The starting design is a 73-residue helical minibinder that lays its second and third helices against the target, Gp225.

Target sequence: MAAKKLPNDALVTEILQKVSSAKTKKEKVELLQEYNNNALRAILIINFDESLEFLLPAGDVPFTPNDAPVGTEHTRLTQEYKGLYRYFKGGDSTLKGMKREQLFVQLLEGLTEQEANLLVSACNKDIQSKYRVTKAVVAEAFPSIEWGNRG

Starting design: QASLAARLSPATLAQIEREAREVVAEDMAIFREELGGEEEGEEGAELEAKISEELFAPVYRWLYPIYLAALKQ

The predicted pose of the binder on its target:
């Protein structure tokens, strides 16, 4: 069966699932490059760069999943990735911890459940528990990523 | 970084700068709400300008490597 191409508005989770399902490193690299976008790269950097320190408590972040139909009342990581700096060390020094947590929960509740869970997993450095994607694959796909020194 | 030869175009650098300013403006709106709007006038404008300047670098440092990572080698 010929592989189906993802739509232009595919969620980052859908891209990662397609990459995860590919059988070879070469295919995974090619898929990352084909479906490359700023949100995808931001999530991969968040997950695989150990120098990024998430400022909220480790583990699950409690939120109420937004179960509205996809494409209706959701925001997307492709719109929200630019503001994620607020949640990492060295980011927005004007935010107090309580407000930072409030904003992060509001962000999660605005995303689809799939993308909210992905963001939490990336912040915990654990997307690989669901998606078979390694740092080595990411580094090969995006050789311009500079690892470290992001605090 | 500089050794990659894959430098961003002037147009892309300008885009990163514009987007960084947009993100800073969003954060300034959040900051303004936290103050309750009491810092109006000249004193408020001076505080806003100072904080905007301080936030630009972190936002730019956040966005720049995301755009850089798009470059093929």
């Amino acid at each position: 069966m010929a592989a189906k191409k993802l739509p232009n508005d595919a969620l980052v989770t859908e891209i990662l699932q397609k990459v995860s399902s590919a059988k070879t490193k070469k295919e995974k690299v090619e898929l990352l490059q084909e479906y490359n976008n700023n949100a995808l790269r931001a999530i991969l950097i968040i997950n695989f760069d150990e120098s990024l320190e998430f400022l909220l408590p480790a583990g699950d972040v409690p939120f109420t999943p937004n179960d509205a139909p996809v494409g209706t009342e959701h925001t997307r990581l492709t719109q929200e990735y630019k503001g994620l700096y607020r949640y990492f060390k060295g980011g927005d020094s004007t935010l107090k911890g309580m407000k930072r947590e409030q904003l992060f929960v509001q962000l999660l509740e605005g995303l689809t459940e799939q993308e909210a869970n992905l963001l939490v997993s990336a912040c915990n450095k654990d997307i690989q528990s669901k998606y078979r994607v390694t740092k080595a694959v990411v580094a090969e796909a995006f050789p311009s990523i500079e690892w470290g020194n992001r605090g | 970084q500089a050794s990659l030869a894959a430098r961003l175009s002037p147009a892309t650098l300008a885009q990163i700068e514009r987007e960084a300013r947009e993100v800073v403006a969003e954060d300034m709106a959040i900051f303004r709400e936290e103050l309750g709007g009491e810092e109006e006038g000249e004193e408020g404008a001076e505080l806003e300008a100072k904080i905007s300047e301080e936030l630009f670098a972190p936002v730019y440092r956040w966005l720049y490597p995301i755009y850089l990572a798009a470059l093929k080698q």

Every structure and outcome described here comes from computation, and none rests on a binding measurement.

The binder's second helix presents acidic residues to the target's Arg86 and Lys99. On the third helix, Trp62 sits among the target's Ile46, Leu52, Lys82, Leu84, Tyr85 and Phe88, while Ile66 rests against the target's Asn38, Ala42 and Tyr81. Both ends of the binder reach the target loop around Ser144. Each mutant is compared with the parent, meaning the best design at that point.

The first mutant combines Gln1Lys and Val59Trp. Gln1 lies against the target's Glu146, and Val59, on the third helix, against its Tyr85. The variant shows much poorer predicted binding and is set aside. Lys1 finds no lasting partner. Trp59 touches Tyr85 and Lys82 and hydrogen-bonds to the Lys82 backbone, but the binder's Asp27 and Pro58 stop packing on Tyr85, and its Glu34 loses a salt bridge to Lys99. The large ring may push its neighbours out of place, though either mutation could contribute.

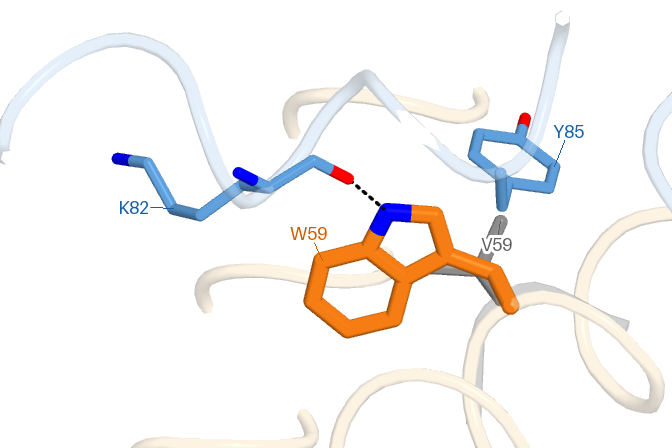
Val59Trp beside the target's Lys82 and Tyr85, with the old side chain in gray, the new one in orange and target residues in blue. Only one of the repeated predictions is pictured each time, with dashes for its possible hydrogen bonds; only those that persist from model to model count as bonds in the text.

Glu34Tyr and Ala69Tyr come next. Glu34, on the second helix, forms a salt bridge with the target's Lys99, and Ala69, late in the third, touches its Ile145. The pair likely makes the binder far looser than the parent. Tyr34 still lies against Lys99 but has no charge to pair with it, and Tyr69 trades Ile145 for Arg41 and Phe142. New polar contacts elsewhere apparently cannot make up for these changes.

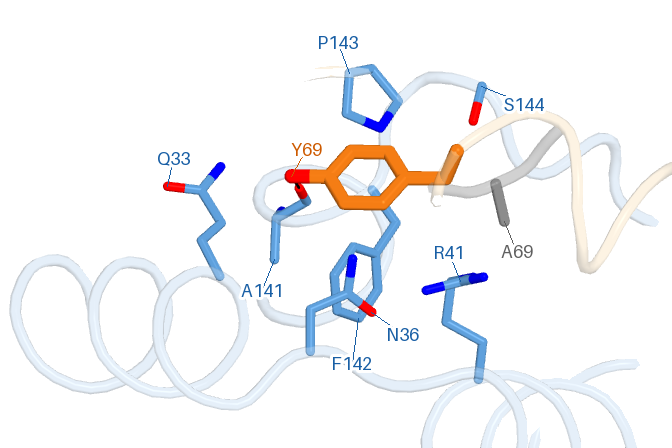
Ala69Tyr with target residues including Arg41, Phe142, Pro143 and Ser144.

Tyr64Leu and Pro65Glu alter neighbours in the third helix. Tyr64 has no stable contact with the target, and Pro65 only grazes its Ile45 and Arg150. This mutant is flagged as probably tighter than the parent, and it becomes the new parent. Leu64 stays clear of the target, while Glu65 forms a salt bridge with Arg150. The binder's Trp62 shifts from Leu52 and Phe88 toward Ala42, and its Ala70 meets Arg41. The charge pair is a plausible reason, as is the removal of a proline, which cannot donate a helical hydrogen bond. A contribution from Leu64 cannot be excluded.

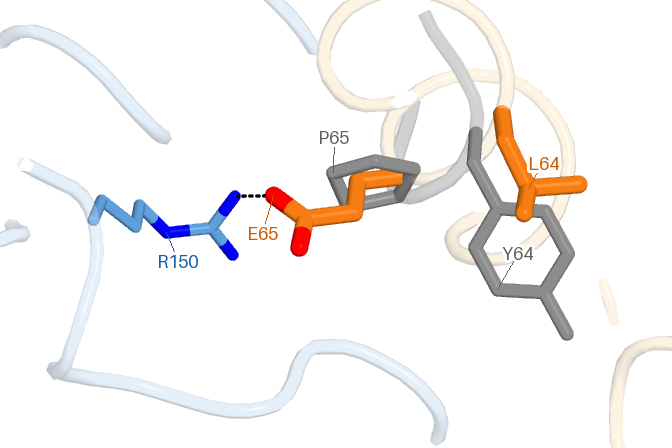
Pro65Glu and Tyr64Leu, shown with the target's Arg150.

The next mutant pairs Ala69Tyr with Gln73Met. Ala69 now touches the target's Arg41 and Ile145, while Gln73, the binder's last residue, lies against Pro143 and hydrogen-bonds to Ser144. In the model, these mutations appear to leave the binder much worse at binding the target. Both new side chains make only glancing contact, and the binder's Leu71 loses its backbone hydrogen bond to Ser144. Tyrosine at 69 has now featured in two large setbacks, suggesting that it is too big to let this end of the helix settle.

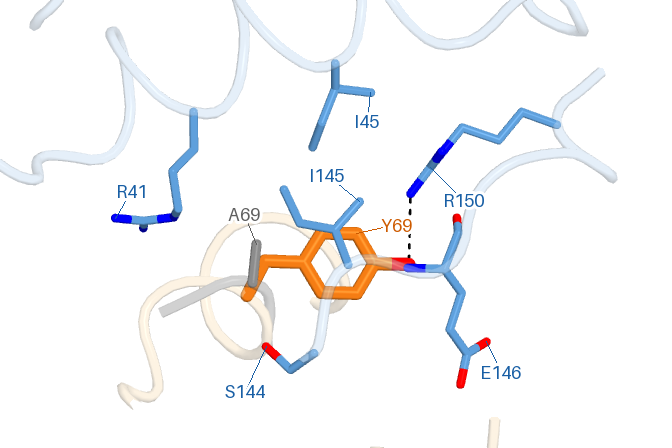
Ala69Tyr with target residues including Arg41, Ser144 and Ile145.

Ala70Leu and Leu71Gln sit where the third helix gives way to the tail. Ala70 touches the target's Arg41, and Leu71 makes a backbone hydrogen bond with its Ser144. Should these be adopted, the target is expected to be held far more weakly, so the parent stays. Both contacts survive, and the binder's Arg7 even gains a salt bridge to Glu146. The contacts do not explain the result.

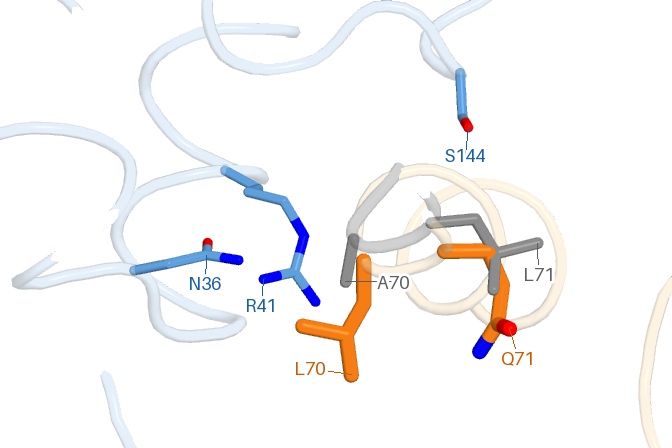
Ala70Leu and Leu71Gln with the target's Asn36, Arg41 and Ser144.

Trp62Phe is tried with Ala69Leu. Trp62 nestles among the target's Ala42, Ile46, Lys82, Leu84 and Tyr85 and hydrogen-bonds to the Tyr81 backbone, while Ala69 touches Arg41 and Ile145. Versus the parent, this variant is probably a much weaker binder. Phe62 keeps only Leu84 and Tyr85, and Leu69 adds Ile45 to the alanine's partners. Phenylalanine is smaller than tryptophan and lacks its ring NH, so it likely underfills the pocket as well as losing the hydrogen bond. Extra bulk at 69 may add to the cost.

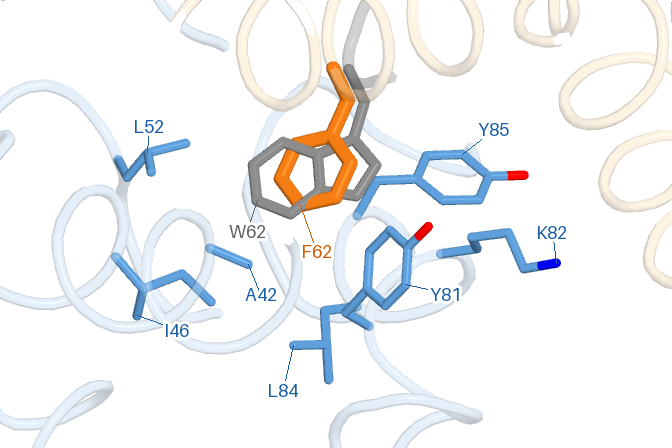
Trp62Phe among the target's Ala42, Ile46, Leu52, Tyr81, Lys82, Leu84 and Tyr85.

Glu19Arg and Glu65Met each replace an acid. Glu19, on the second helix, lies against the target's Lys82, and Glu65 pairs with its Arg150. The variant shows far poorer binding in the prediction. Arg19 puts a positive charge near Lys82, Met65 exchanges the salt bridge for packing on Ile45, and the binder's Glu26 loses its pairing with Arg86. Both mutations plausibly work against the basic character of this target surface.

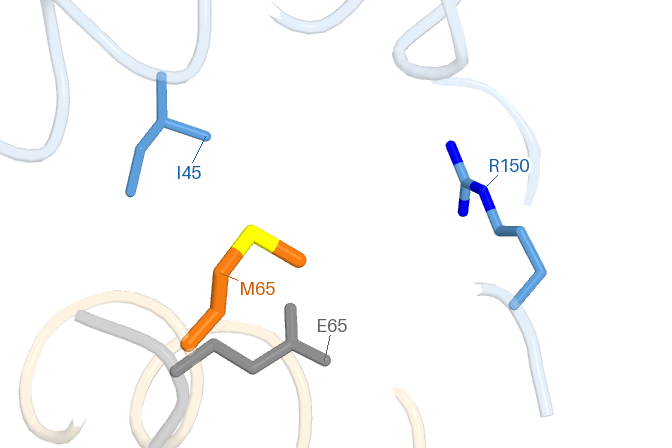
Glu65Met with the target's Ile45 and Arg150.

Asp27Glu and Ile66Trp lengthen a side chain on each contacting helix. Asp27 hydrogen-bonds to the target's Tyr85 and forms a salt bridge with Arg86. Ile66 fits against the target's Asn38, Ala42 and Tyr81, with a backbone hydrogen bond to Arg41. Together they likely make the binder much looser than the parent. The model cannot place this mutant on the target with confidence, so its contacts are unknown. Crowding at either site is conceivable.

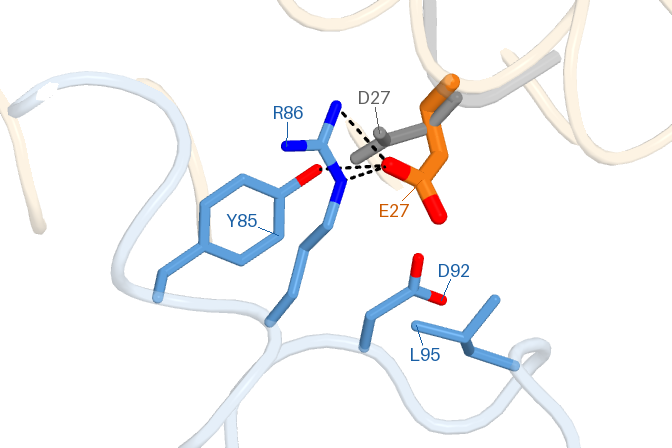
Asp27Glu with the target's Tyr85, Arg86, Asp92 and Leu95.

In the following mutant, Glu26Asp shortens the acid that pairs with the target's Arg86, and Leu55Asn replaces a third-helix residue lying against its Asp92 and Thr94. The pair is flagged as probably indistinguishable from the parent and is not kept. Asp26 scarcely reaches Arg86, while Asn55 hydrogen-bonds to Tyr85 and Asp92. A loss and a gain may cancel, or both positions may simply be tolerant.

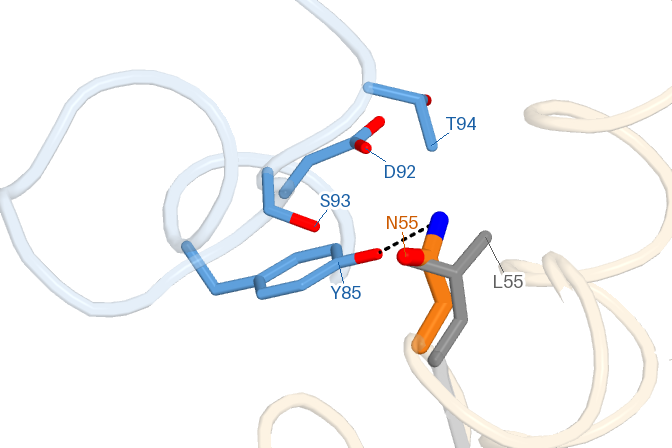
Leu55Asn with the target's Tyr85, Asp92, Ser93 and Thr94.

Trp62Phe returns, this time with Ile66Leu. Trp62 occupies the pocket beside the target's Leu84 and Tyr85, and Ile66, one turn along, touches its Asn38, Ala42 and Tyr81. In the model, the pair appears to leave the binder worse at binding the target. Phe62 retains only Tyr85, again without the hydrogen bond to Tyr81. Leu66 keeps most of the isoleucine's contacts but loses Asn38. Both mutants carrying Phe62 fall behind, which points toward a need for tryptophan, although neither tests it alone.

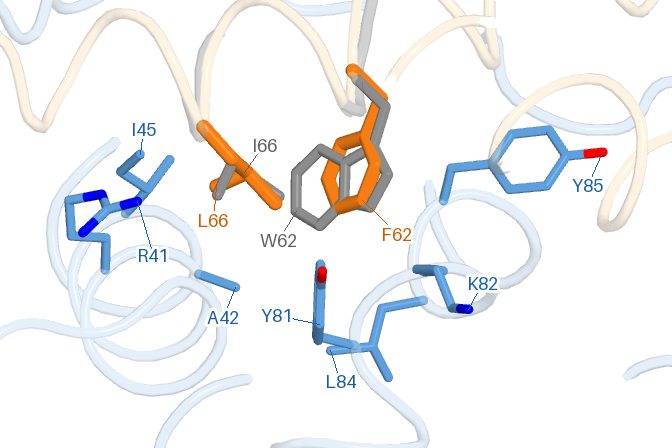
Trp62Phe and Ile66Leu with target residues including Ala42, Tyr81, Leu84 and Tyr85.

Arg61Tyr is combined with Gln73Met. Arg61, on the third helix, hydrogen-bonds to the backbone of the target's Asn149, and Gln73 contacts its Pro143 and Ser144. Should these be adopted, the target is predicted to be held about equally tightly, and the parent is retained. Tyr61 makes no persistent contact, and Met73 lies against Pro143 and Ser144 without a hydrogen bond. Both original hydrogen bonds seem dispensable. Since Met73 is tolerated here, Tyr69 is the likelier cause of the earlier loss with Ala69Tyr and Gln73Met.

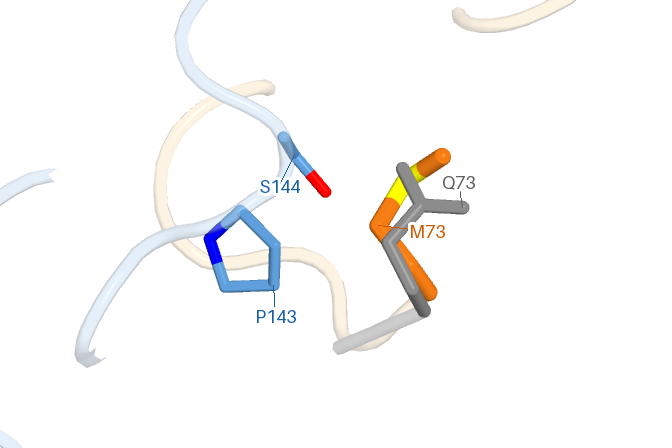
Gln73Met with the target's Pro143 and Ser144.

Ile66Glu and Tyr67Leu follow. Ile66 rests on the target's Asn38, Ala42 and Tyr81, while Tyr67 only brushes Asn38, Arg41 and Tyr81. Versus the parent, the variant is probably a far weaker binder. Glu66 stays against Ala42 and Tyr81 and keeps the backbone bond to Arg41, but forms no salt bridge. Leu67 remains marginal, and the binder's Ala69 loses Ile145. Burying an unpaired charge in a site that suits isoleucine is a likely cost.

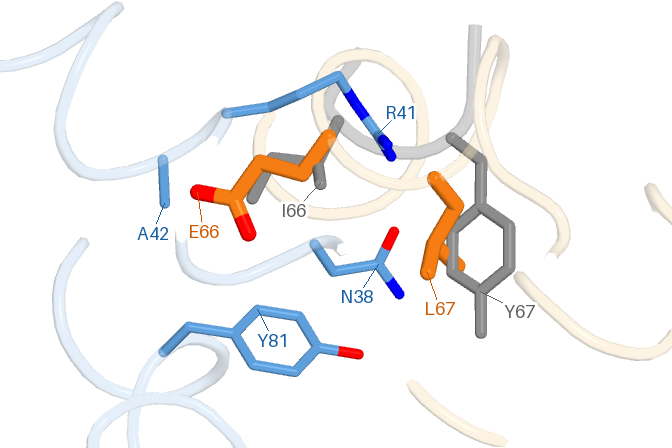
Ile66Glu and Tyr67Leu with the target's Asn38, Arg41, Ala42 and Tyr81.

Pro58Ala removes a proline from the third helix, and Lys72Pro adds one to the tail. Pro58 makes only faint contact with the target's Tyr85, Gly90 and Gly91, as does Lys72 with its Gln33 and Ser144. The variant shows better predicted binding and takes over as the parent. Ala58 settles onto Tyr85 and Gly91, and Pro72 makes a backbone hydrogen bond with Ser144. The binder's Trp62 gives up Ala42 and regains Leu52 and Phe88. Alanine may make the helix more regular while proline stiffens the tail, and the gain cannot be assigned to just one.

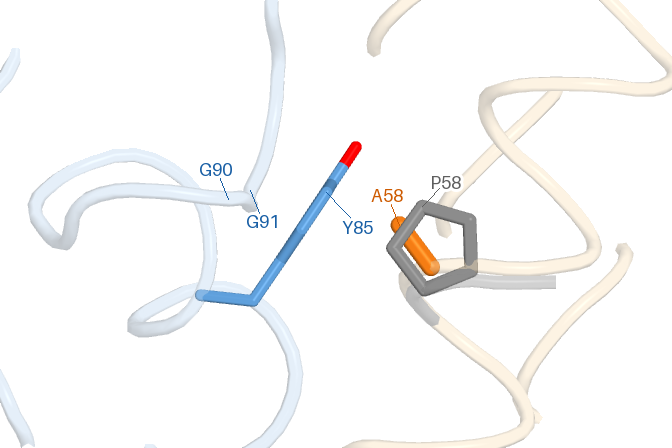
Pro58Ala with the target's Tyr85, Gly90 and Gly91.

Leu4Lys and Ala70Trp are tried on this parent. Leu4, on the first helix, lies against the target's Glu146, and Ala70 against its Arg41. The pair likely makes the binder looser than the parent. Lys4 forms a salt bridge with Glu146 and Trp70 still touches Arg41, but the binder's Glu65 loses Arg150 and its Pro72 loses Ser144. Bulk at 70 may displace this end of the binder, which would also fit the poor result for the mutant carrying Leu70.

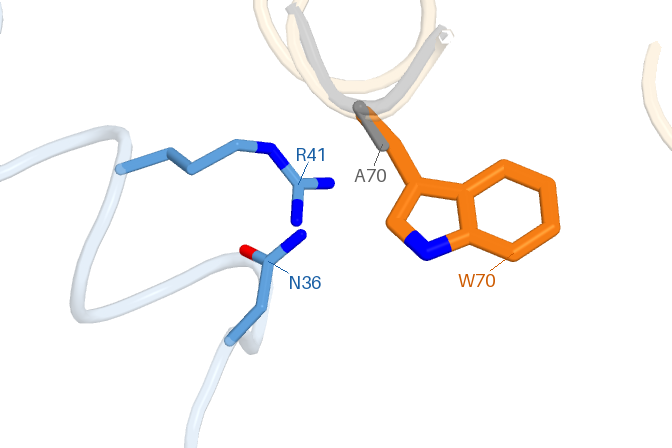
Ala70Trp with the target's Asn36 and Arg41.

Ala45Arg and Val59Leu both lie on the third helix. Ala45 sits away from the interface, and Val59 touches the target's Tyr85. This mutant is flagged as probably no different from the parent, which stays. Arg45 remains out of contact, and Leu59 keeps Tyr85, although the binder's Val23 loses it. Position 59 seems to accept a modestly larger aliphatic side chain, in contrast to the earlier tryptophan.

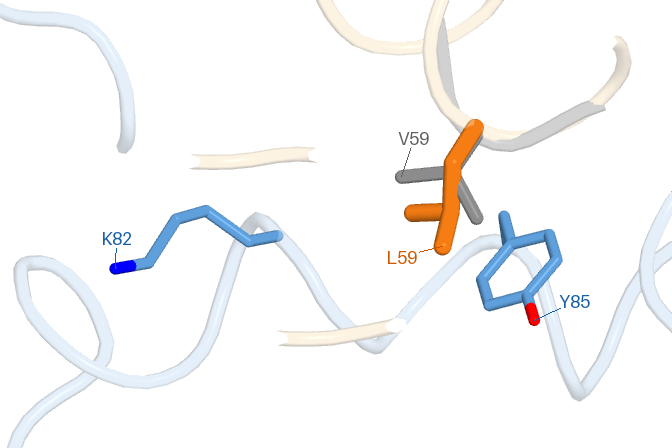
Val59Leu with the target's Lys82 and Tyr85.

Gln1Asp is paired with Ala70Gly. Gln1 has no settled target contact in this parent, and Ala70 touches the target's Arg41. In the model, the pair appears to leave the binder no better or worse at binding, and it is not adopted. Asp1 sits near the like-charged Glu146, and Gly70 only skims Asn36 and Arg41. Position 70 may need to stay small more than it needs to make contact.

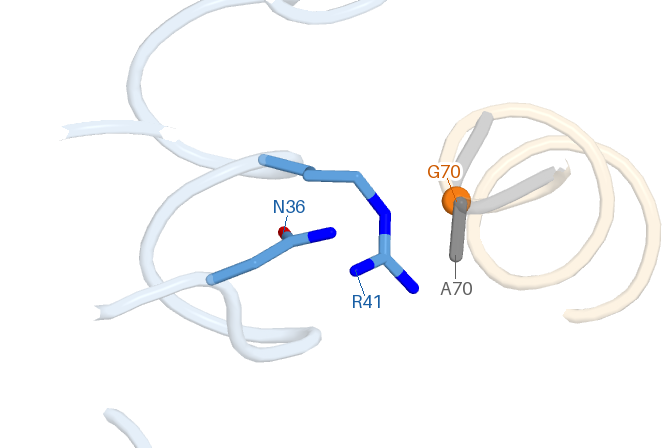
Ala70Gly with the target's Asn36 and Arg41.

The best design overall carries Pro58Ala, Tyr64Leu, Pro65Glu and Lys72Pro. It is predicted to bind far better than the starting design, and its interface is modelled with confidence.

Final design: QASLAARLSPATLAQIEREAREVVAEDMAIFREELGGEEEGEEGAELEAKISEELFAAVYRWLLEIYLAALPQ

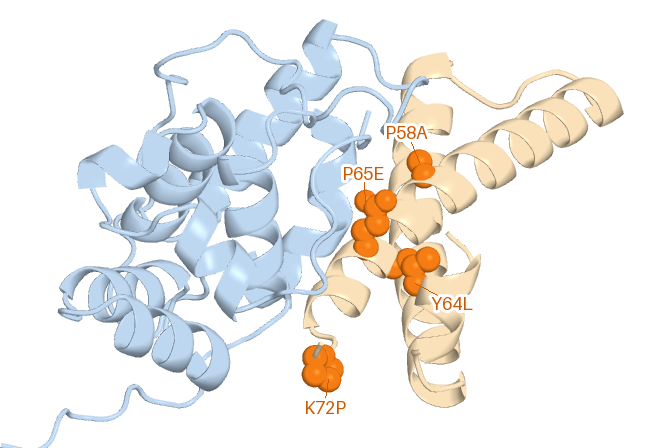
The whole final complex, with the target in pale blue, the binder in pale orange and side chains that differ from the start as orange spheres.

The predictions favor a binder anchored by Trp62, which fills the target's pocket around Ile46, Leu84, Tyr85 and Phe88 and hydrogen-bonds to the Tyr81 backbone. Beside it they favor isoleucine at 66, alanine at 58, and valine or leucine at 59. Acids at binder positions 19, 27, 34 and 65 suit the target's Lys82, Arg86, Lys99 and Arg150, respectively. Small residues at 69 and 70, with proline at 72, appear to let the tail reach the target's Ser144, while binder positions 26, 45, 55, 61 and 73 look more forgiving.

The predictions argue against large side chains at 59, 69 and 70, phenylalanine at 62, an acid or large ring at 66, a positive charge facing the target's Lys82, and prolines within the contacting helix. Because every mutant changes two residues, these preferences for individual positions remain inferences.